# Editing a nanobody against an Entamoeba Sm domain protein

The starting design was a 126-residue nanobody (VHH) aimed at an Sm domain-containing protein from Entamoeba. All structures and binding changes here were computed by a prediction model, not measured.

Target sequence: MDKQLPTQILLEWINTKVWIILKSQREFVGIMKGIDEYTNIILQDCIEYEIKDNKENYQTQHKLILVSGNGIDMISKGEKTDL

Starting design: EVQLVESGGGLVQAGDSLRLSCTASGRNLSIEIAAWFRQAPGKEREFVSVIDVSDGITDYADSVRGRFSISADSAKNTVYLQMNSLKPEDTAVYYCAVVLTGPEGVEDGLPGKLHWGQGTQVTVSS

This is the structural model for those sequences.
Amino acid sequence: MDKQLPTQILLEWINTKVWIILKSQREFVGIMKGIDEYTNIILQDCIEYEIKDNKENYQTQHKLILVSGNGIDMISKGEKTDL
Amino acid sequence: EVQLVESGGGLVQAGDSLRLSCTASGRNLSIEIAAWFRQAPGKEREFVSVIDVSDGITDYADSVRGRFSISADSAKNTVYLQMNSLKPEDTAVYYCAVVLTGPEGVEDGLPGKLHWGQGTQVTVSS
């Protein structure tokens, strides 16, 4: 389906948990607190997931972080689900 | 309408300090979240610092952690960036970006839009 939604629809997801996948395959799960027209997104209480060195998962916690819109592949409402 | 005014930039020497301010003006609005970004010539705009005004939680880019401090004065609708131990690589135009609350701060009743300032120049000579 759609991997990236128009900004006006994404504004309805403010204060909800979202799952963001970057083109680099890094993933972020956190509460969306801000977004601009370029899909730069501020997340609160974020967990970053990164697969390193052939399938090792790293998790990093961020109390507040900005995710650059240029690298986003997918934004989904809700928790991370297994693929 | 919302206006963001940055101030406090200037030309300084390495090791000096500067304090940047960003004030949101408009009726019936407050800053919920504020961030500072910077853009050096020929580079993309990069994150510097962010604060959630409601609980005071902050974060910083690694390149400025320990040297820069973000704070807010809710009564004045103003966010500050205290920049200590400045280095030539901190030279950039600094932009504030804010998420606002209140009737004048939200678009179509939907909070969460980032509003950007016009930028203030910081130049650090060696």

Numbering is sequential along each chain, not an antibody scheme, and residues belong to the binder unless marked as the target's.

In CDR1, E32 formed a salt bridge with target K33, and I33 lay against target K33 and I42. In CDR2, V50 rested on target L64 and I57 on target K63, while D52 hydrogen-bonded to target Q44. In CDR3, L110 met target E12, G112 and L114 made backbone hydrogen bonds with the backbone of target I35, and L114 leaned on target I35 and D36. From the framework, F37 covered target L66 and W116 hydrogen-bonded to target D36.

## Round 1: D59Y+V99D

As a result of D59Y+V99D, predicted affinity decreased. D59 in CDR2 had grazed target L64, and V99 in CDR3 had grazed target K33 and G34. The variant could not be placed reliably. A bulky ring at 59 or a partly buried charge at 99 might have been responsible, and the starting design remained the running best.

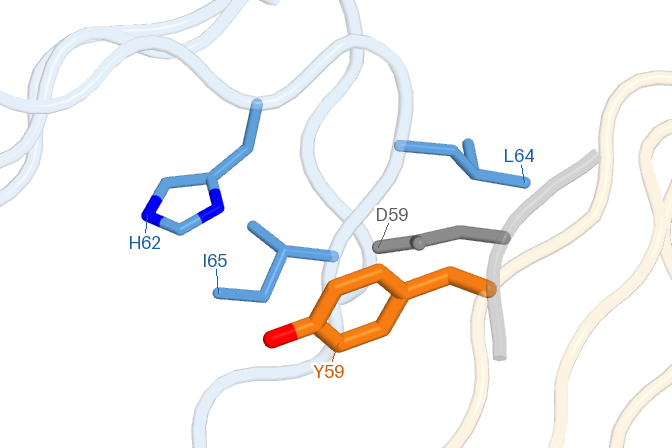
D59Y near target H62, L64 and I65, with the old side chain gray, the new one orange and target residues blue. Throughout, dashed lines are the polar contacts of just the one model drawn; only those that persist from model to model count as bonds in the text.

## Round 2: L110A+L114G

Given L110A+L114G, the variant was expected to fall far short of the running best. Both CDR3 leucines had touched the target, L110 at E12 and L114 at I35 and D36, and no dependable pose emerged without them. Shrinking them removed nonpolar surface, and glycine may have loosened the backbone pairing at 114, though neither edit was isolated.

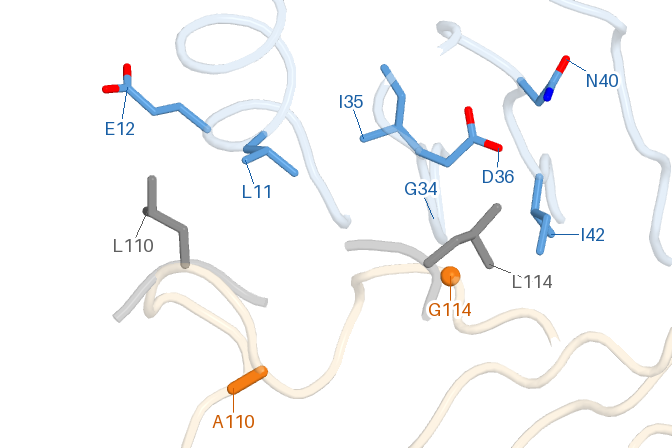
L114G and L110A with target L11, E12, G34, I35, D36, N40 and I42.

## Round 3: I57A+T58A

When I57A+T58A was modeled, the complex was stabilized, and this became the running best. In CDR2, A57 still reached target K63, while position 58 had no lasting contact before or after. V50 gained contact with target I42, and D52 with target L64. Trimming the loop may have let it settle closer, but the credit belongs to the pair.

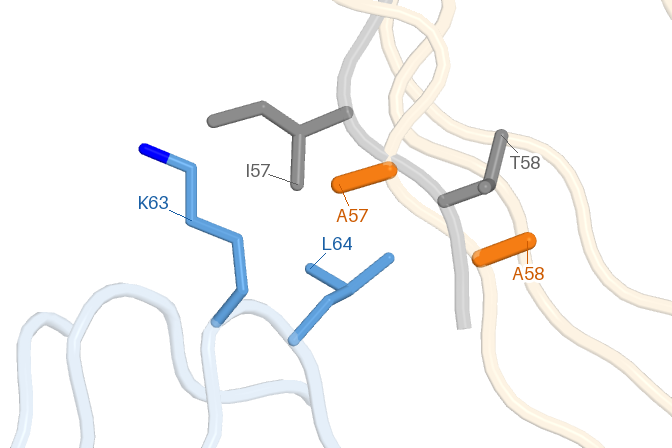
I57A and T58A beside target K63 and L64.

## Round 4: G112M

The CDR3 edit G112M weakened predicted binding. Methionine reached target I14, but the glycine's backbone hydrogen bond to target I35 disappeared. V50 also lost target I42, and A57 lost target K63. The new nonpolar contact apparently did not make up for those losses.

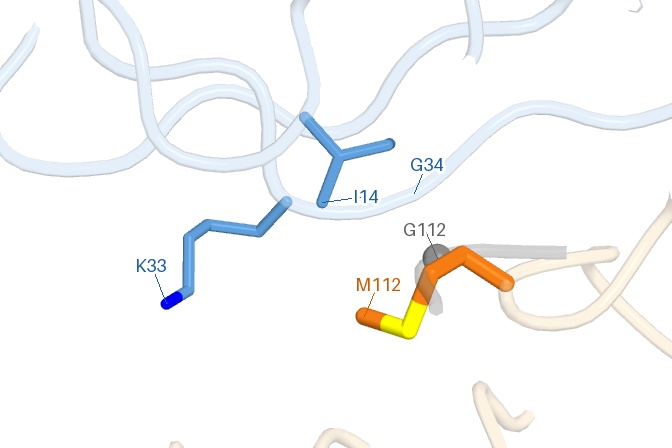
G112M with target I14, K33 and G34.

## Round 5: G112D

As a result of G112D, predicted affinity dropped sharply. Where glycine had paired with the backbone of target I35, aspartate left the model without a trustworthy pose. A carboxylate probably fitted poorly in this close, largely nonpolar spot.

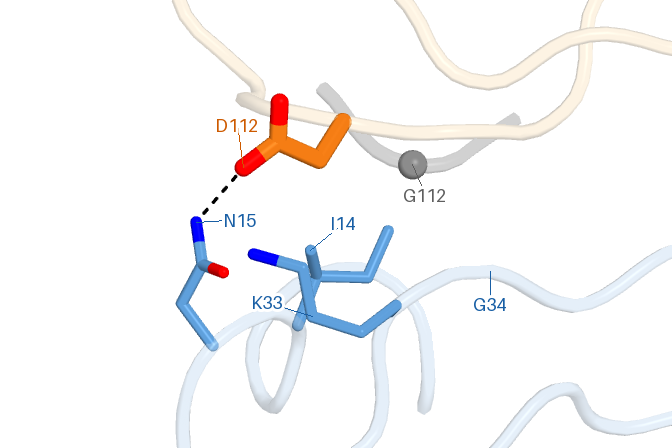
G112D with target I14, N15, K33 and G34.

## Round 6: D52G

Given D52G, the variant was expected to surpass the running best, and it was carried forward. D52 in CDR2 had hydrogen-bonded to target Q44 and pressed against target L64, which glycine only brushed. F37 gained target N40, while V50 lost target I42. Holding a charge beside a leucine may have cost more than the hydrogen bond returned.

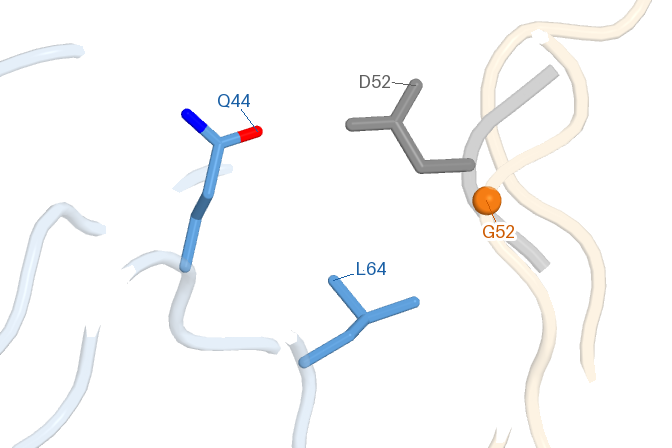
D52G beside target Q44 and L64.

## Round 7: V50I+P111L

When V50I+P111L was modeled, the complex was destabilized. I50 added target I42 to valine's contact with target L64. In CDR3, P111 had skimmed target L11 and I14, and leucine skimmed only the former.

V99 gained target K33 and K113 gained target L11, but framework residues F37, F47 and W116 lost their packing against target N40, L66 and D36, respectively. Extra bulk or the loss of proline's rigidity may have shifted the binder.

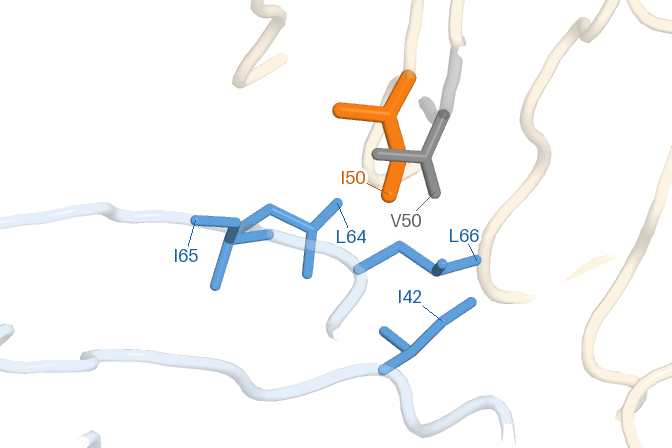
V50I with target I42, L64, I65 and L66.

## Round 8: L29I

The CDR1 edit L29I left predicted binding about as it was and was not kept. Neither side chain held a contact with the target, so swapping these isomers had little to act on.

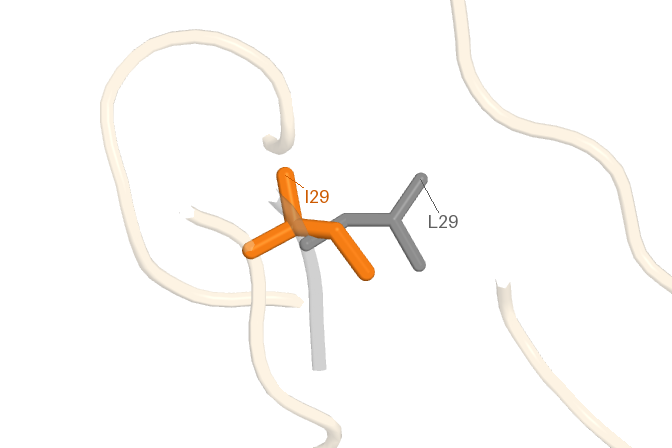
L29I, with no target residue close enough to draw.

## Round 9: G52F+A57F

As a result of G52F+A57F, predicted affinity fell. F52 lay against target Q44 and L64, F57 kept alanine's contact with target K63, and W116 gained a hydrogen bond to target D36. However, I33 lost target I42, F37 lost target N40 and F47 lost target L66. The added bulk in CDR2 may have propped the rest of the binder away.

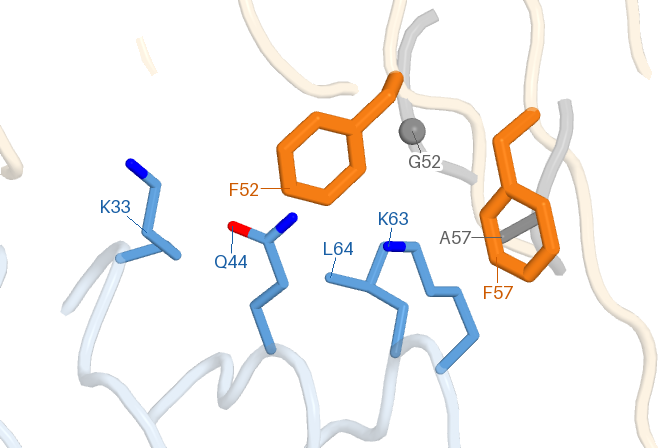
G52F and A57F with target K33, Q44, K63 and L64.

## Round 10: K113Q

Given K113Q, the variant was expected to bind less well than the running best. Lysine and glutamine at this CDR3 position both lightly touched target L11 and I35, so the contacts do not explain the drop.

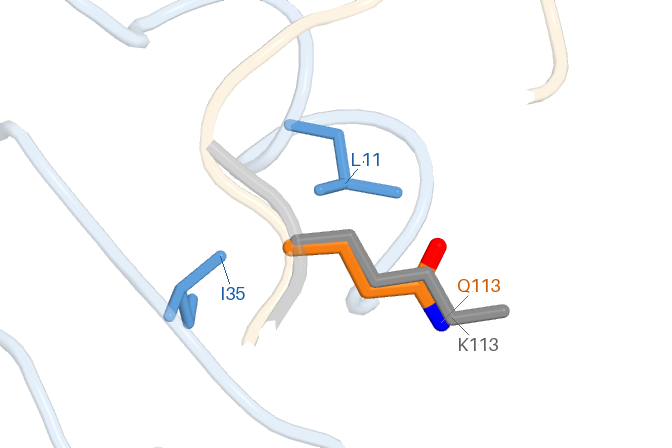
K113Q near target L11 and I35.

## Round 11: L114M

When L114M was modeled, the complex became more stable, giving a new running best. Methionine kept leucine's backbone hydrogen bond to target I35 and its packing against target I35, D36 and I42, then added target G34. Its flexible, unbranched chain probably followed the strand surface more closely, including the space over the target's glycine.

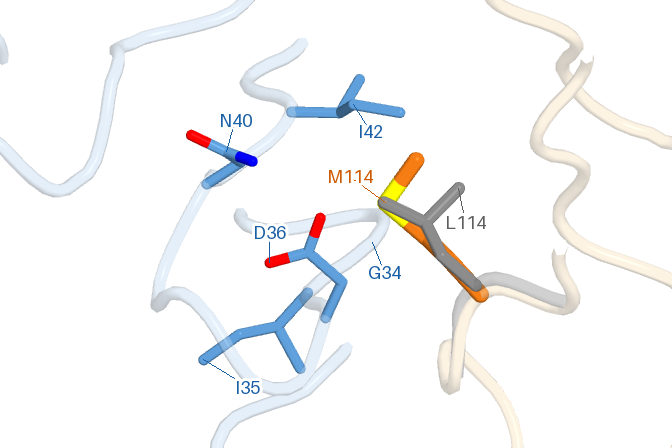
L114M with target G34, I35, D36, N40 and I42.

## Round 12: G112R

The CDR3 edit G112R weakened predicted binding. The backbone hydrogen bond to target I35 was lost, and arginine only grazed target L11 and I14, although L110 picked up target E12. As with methionine, a side chain here seemed to keep the two backbones apart.

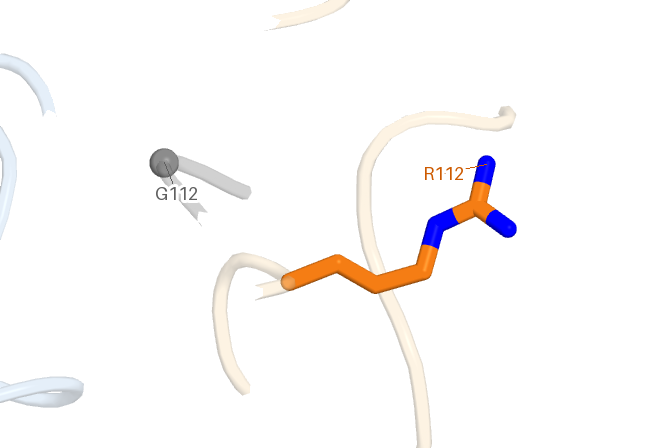
G112R, with the old binder laid onto the new pose and no target residue close enough to draw.

## Round 13: V99E

As a result of V99E, predicted affinity fell steeply. Valine had lightly touched target K33, G34 and I42. Glutamate brushed just the first two and made no salt bridge with the lysine. I33 lost target L64, F37 lost target N40 and M114 lost its packing on target I35. A poorly compensated charge probably disturbed this nonpolar region, which would also fit V99D in round 1.

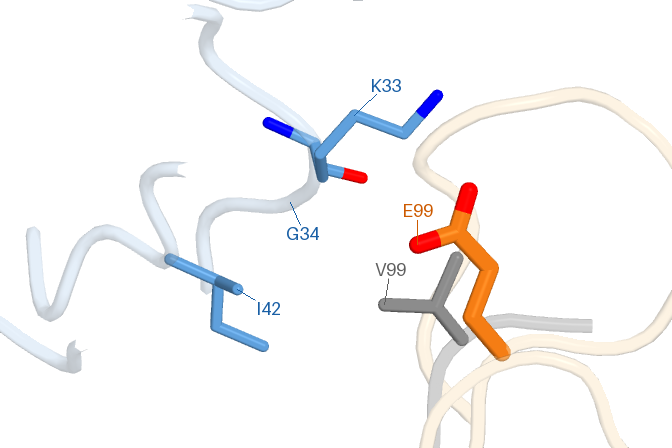
V99E with target K33, G34 and I42.

## Round 14: L29I

Given L29I, now on the design carrying M114, the variant was expected to roughly equal the running best. Position 29 again stayed clear of the target, and leucine was retained.

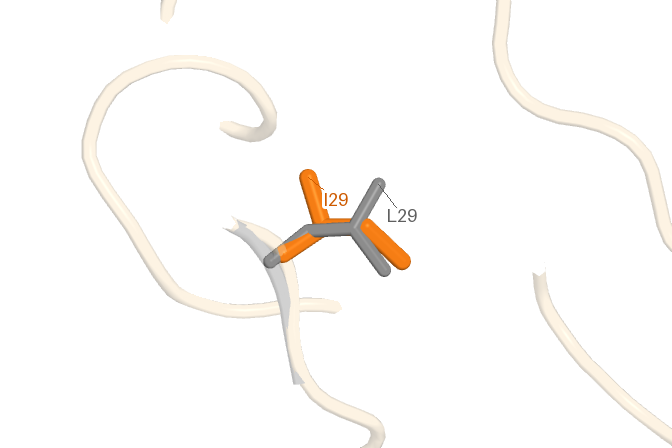
L29I, with no target residue near enough to show.

## Round 15: D59S

When D59S was modeled, the complex was about as stable as before. Aspartate had skimmed target L64 and I65. Serine hydrogen-bonded to the backbone of target L64, and V50 gained target I65. These new contacts brought no clear predicted benefit, so D59 stayed.

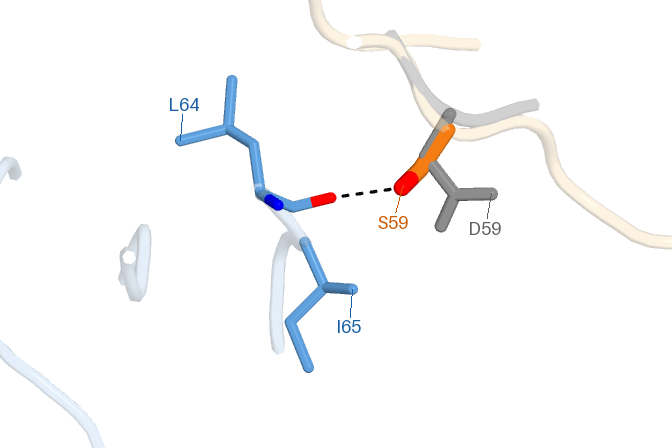
D59S beside target L64 and I65.

## Round 16: I51L+G112L

The CDR2 and CDR3 edits I51L+G112L greatly weakened predicted binding. Position 51 brushed target L64 either way, whereas L112 gave up the backbone bond to target I35 for glancing contact with target L11 and I14. The earlier results make G112L the likelier cause, though I51L may have contributed.

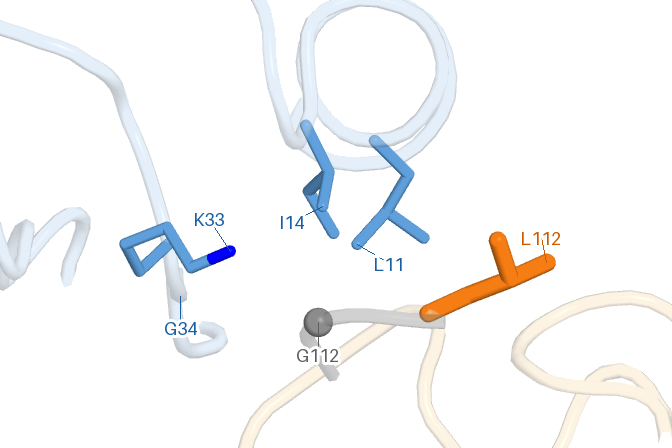
G112L with target L11, I14, K33 and G34.

## Round 17: A57L+D59N

As a result of A57L+D59N, predicted affinity decreased. L57 met target K63 as alanine had, and N59 replaced aspartate's light contacts with a hydrogen bond to the backbone of target L64. W116 gained a hydrogen bond to target D36, but I33 lost target L64. Bulk at 57 would fit rounds 3 and 9 as an explanation, although that position was never changed alone.

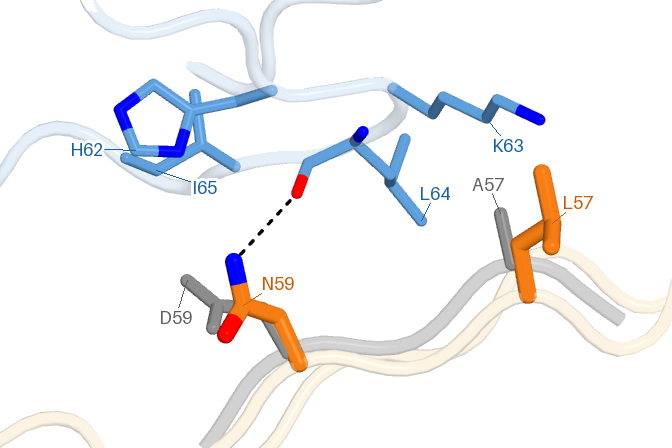
D59N and A57L with target H62, K63, L64 and I65.

## Round 18: N28G+E107K

Given N28G+E107K, the variant was expected to about match the running best, and it was not adopted. Neither position 28 in CDR1 nor 107 in CDR3 engaged the target consistently before or after, which probably explains why even a charge reversal mattered little.

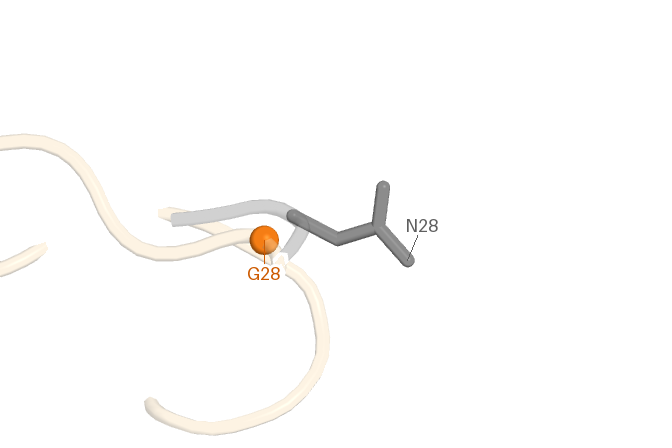
N28G, with no target residue close enough to draw.

## Round 19: D59R

When D59R was modeled, the complex was destabilized. Where aspartate had grazed target L64 and I65, arginine hydrogen-bonded to target H62 and lay against target I65. The contacts do not account for the decline, though a positive charge near target K63 may have been unfavorable.

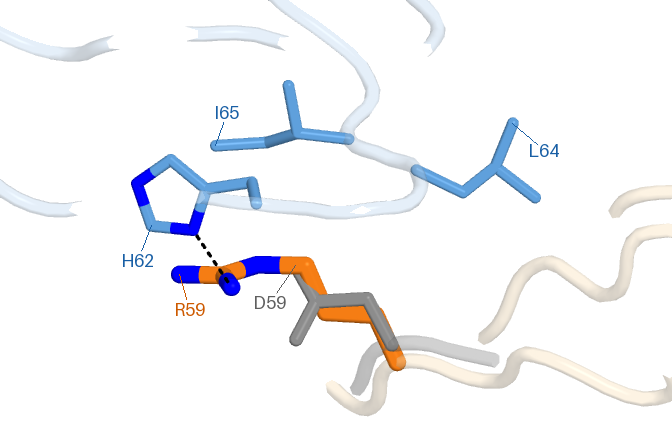
D59R with target H62, L64 and I65.

## The overall best design

The best design came from round 11 and carried D52G+I57A+T58A+L114M. It was predicted to bind far better than the start, with a confidently modeled interface.

Final design: EVQLVESGGGLVQAGDSLRLSCTASGRNLSIEIAAWFRQAPGKEREFVSVIGVSDGAADYADSVRGRFSISADSAKNTVYLQMNSLKPEDTAVYYCAVVLTGPEGVEDGLPGKMHWGQGTQVTVSS

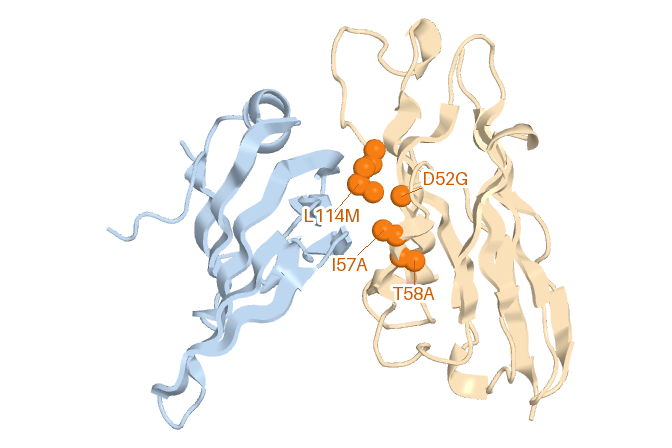
The whole final complex, with the target pale blue, the binder pale orange and side chains that differ from the start as orange spheres.

## What this target wants from a binder

The predictions favor a CDR3 whose backbone pairs with target I35 through positions 112 and 114. That meant glycine at 112, where every replacement fared worse, and a sizable nonpolar side chain at 114, where methionine beat leucine. Nearby, L110 and K113 rested against target L11 in the best design, and glutamine was a poorer choice at 113.

They also favor a mostly nonpolar face over the target's strands, with I33 against target I42 and L64, V50 against target L64, F37 and F47 over target L66, and W116 on target D36. Polar contacts completed it, with E32 bridging to target K33 and framework E44 hydrogen-bonding to target N70.

In CDR2 the models preferred small residues, glycine at 52 and alanine at 57 and 58, though the alanines arrived as a pair. The predictions argue against an acid at 99, arginine at 59, shrinking 110 and 114 together, and added bulk that wins a local contact while disturbing the packing elsewhere.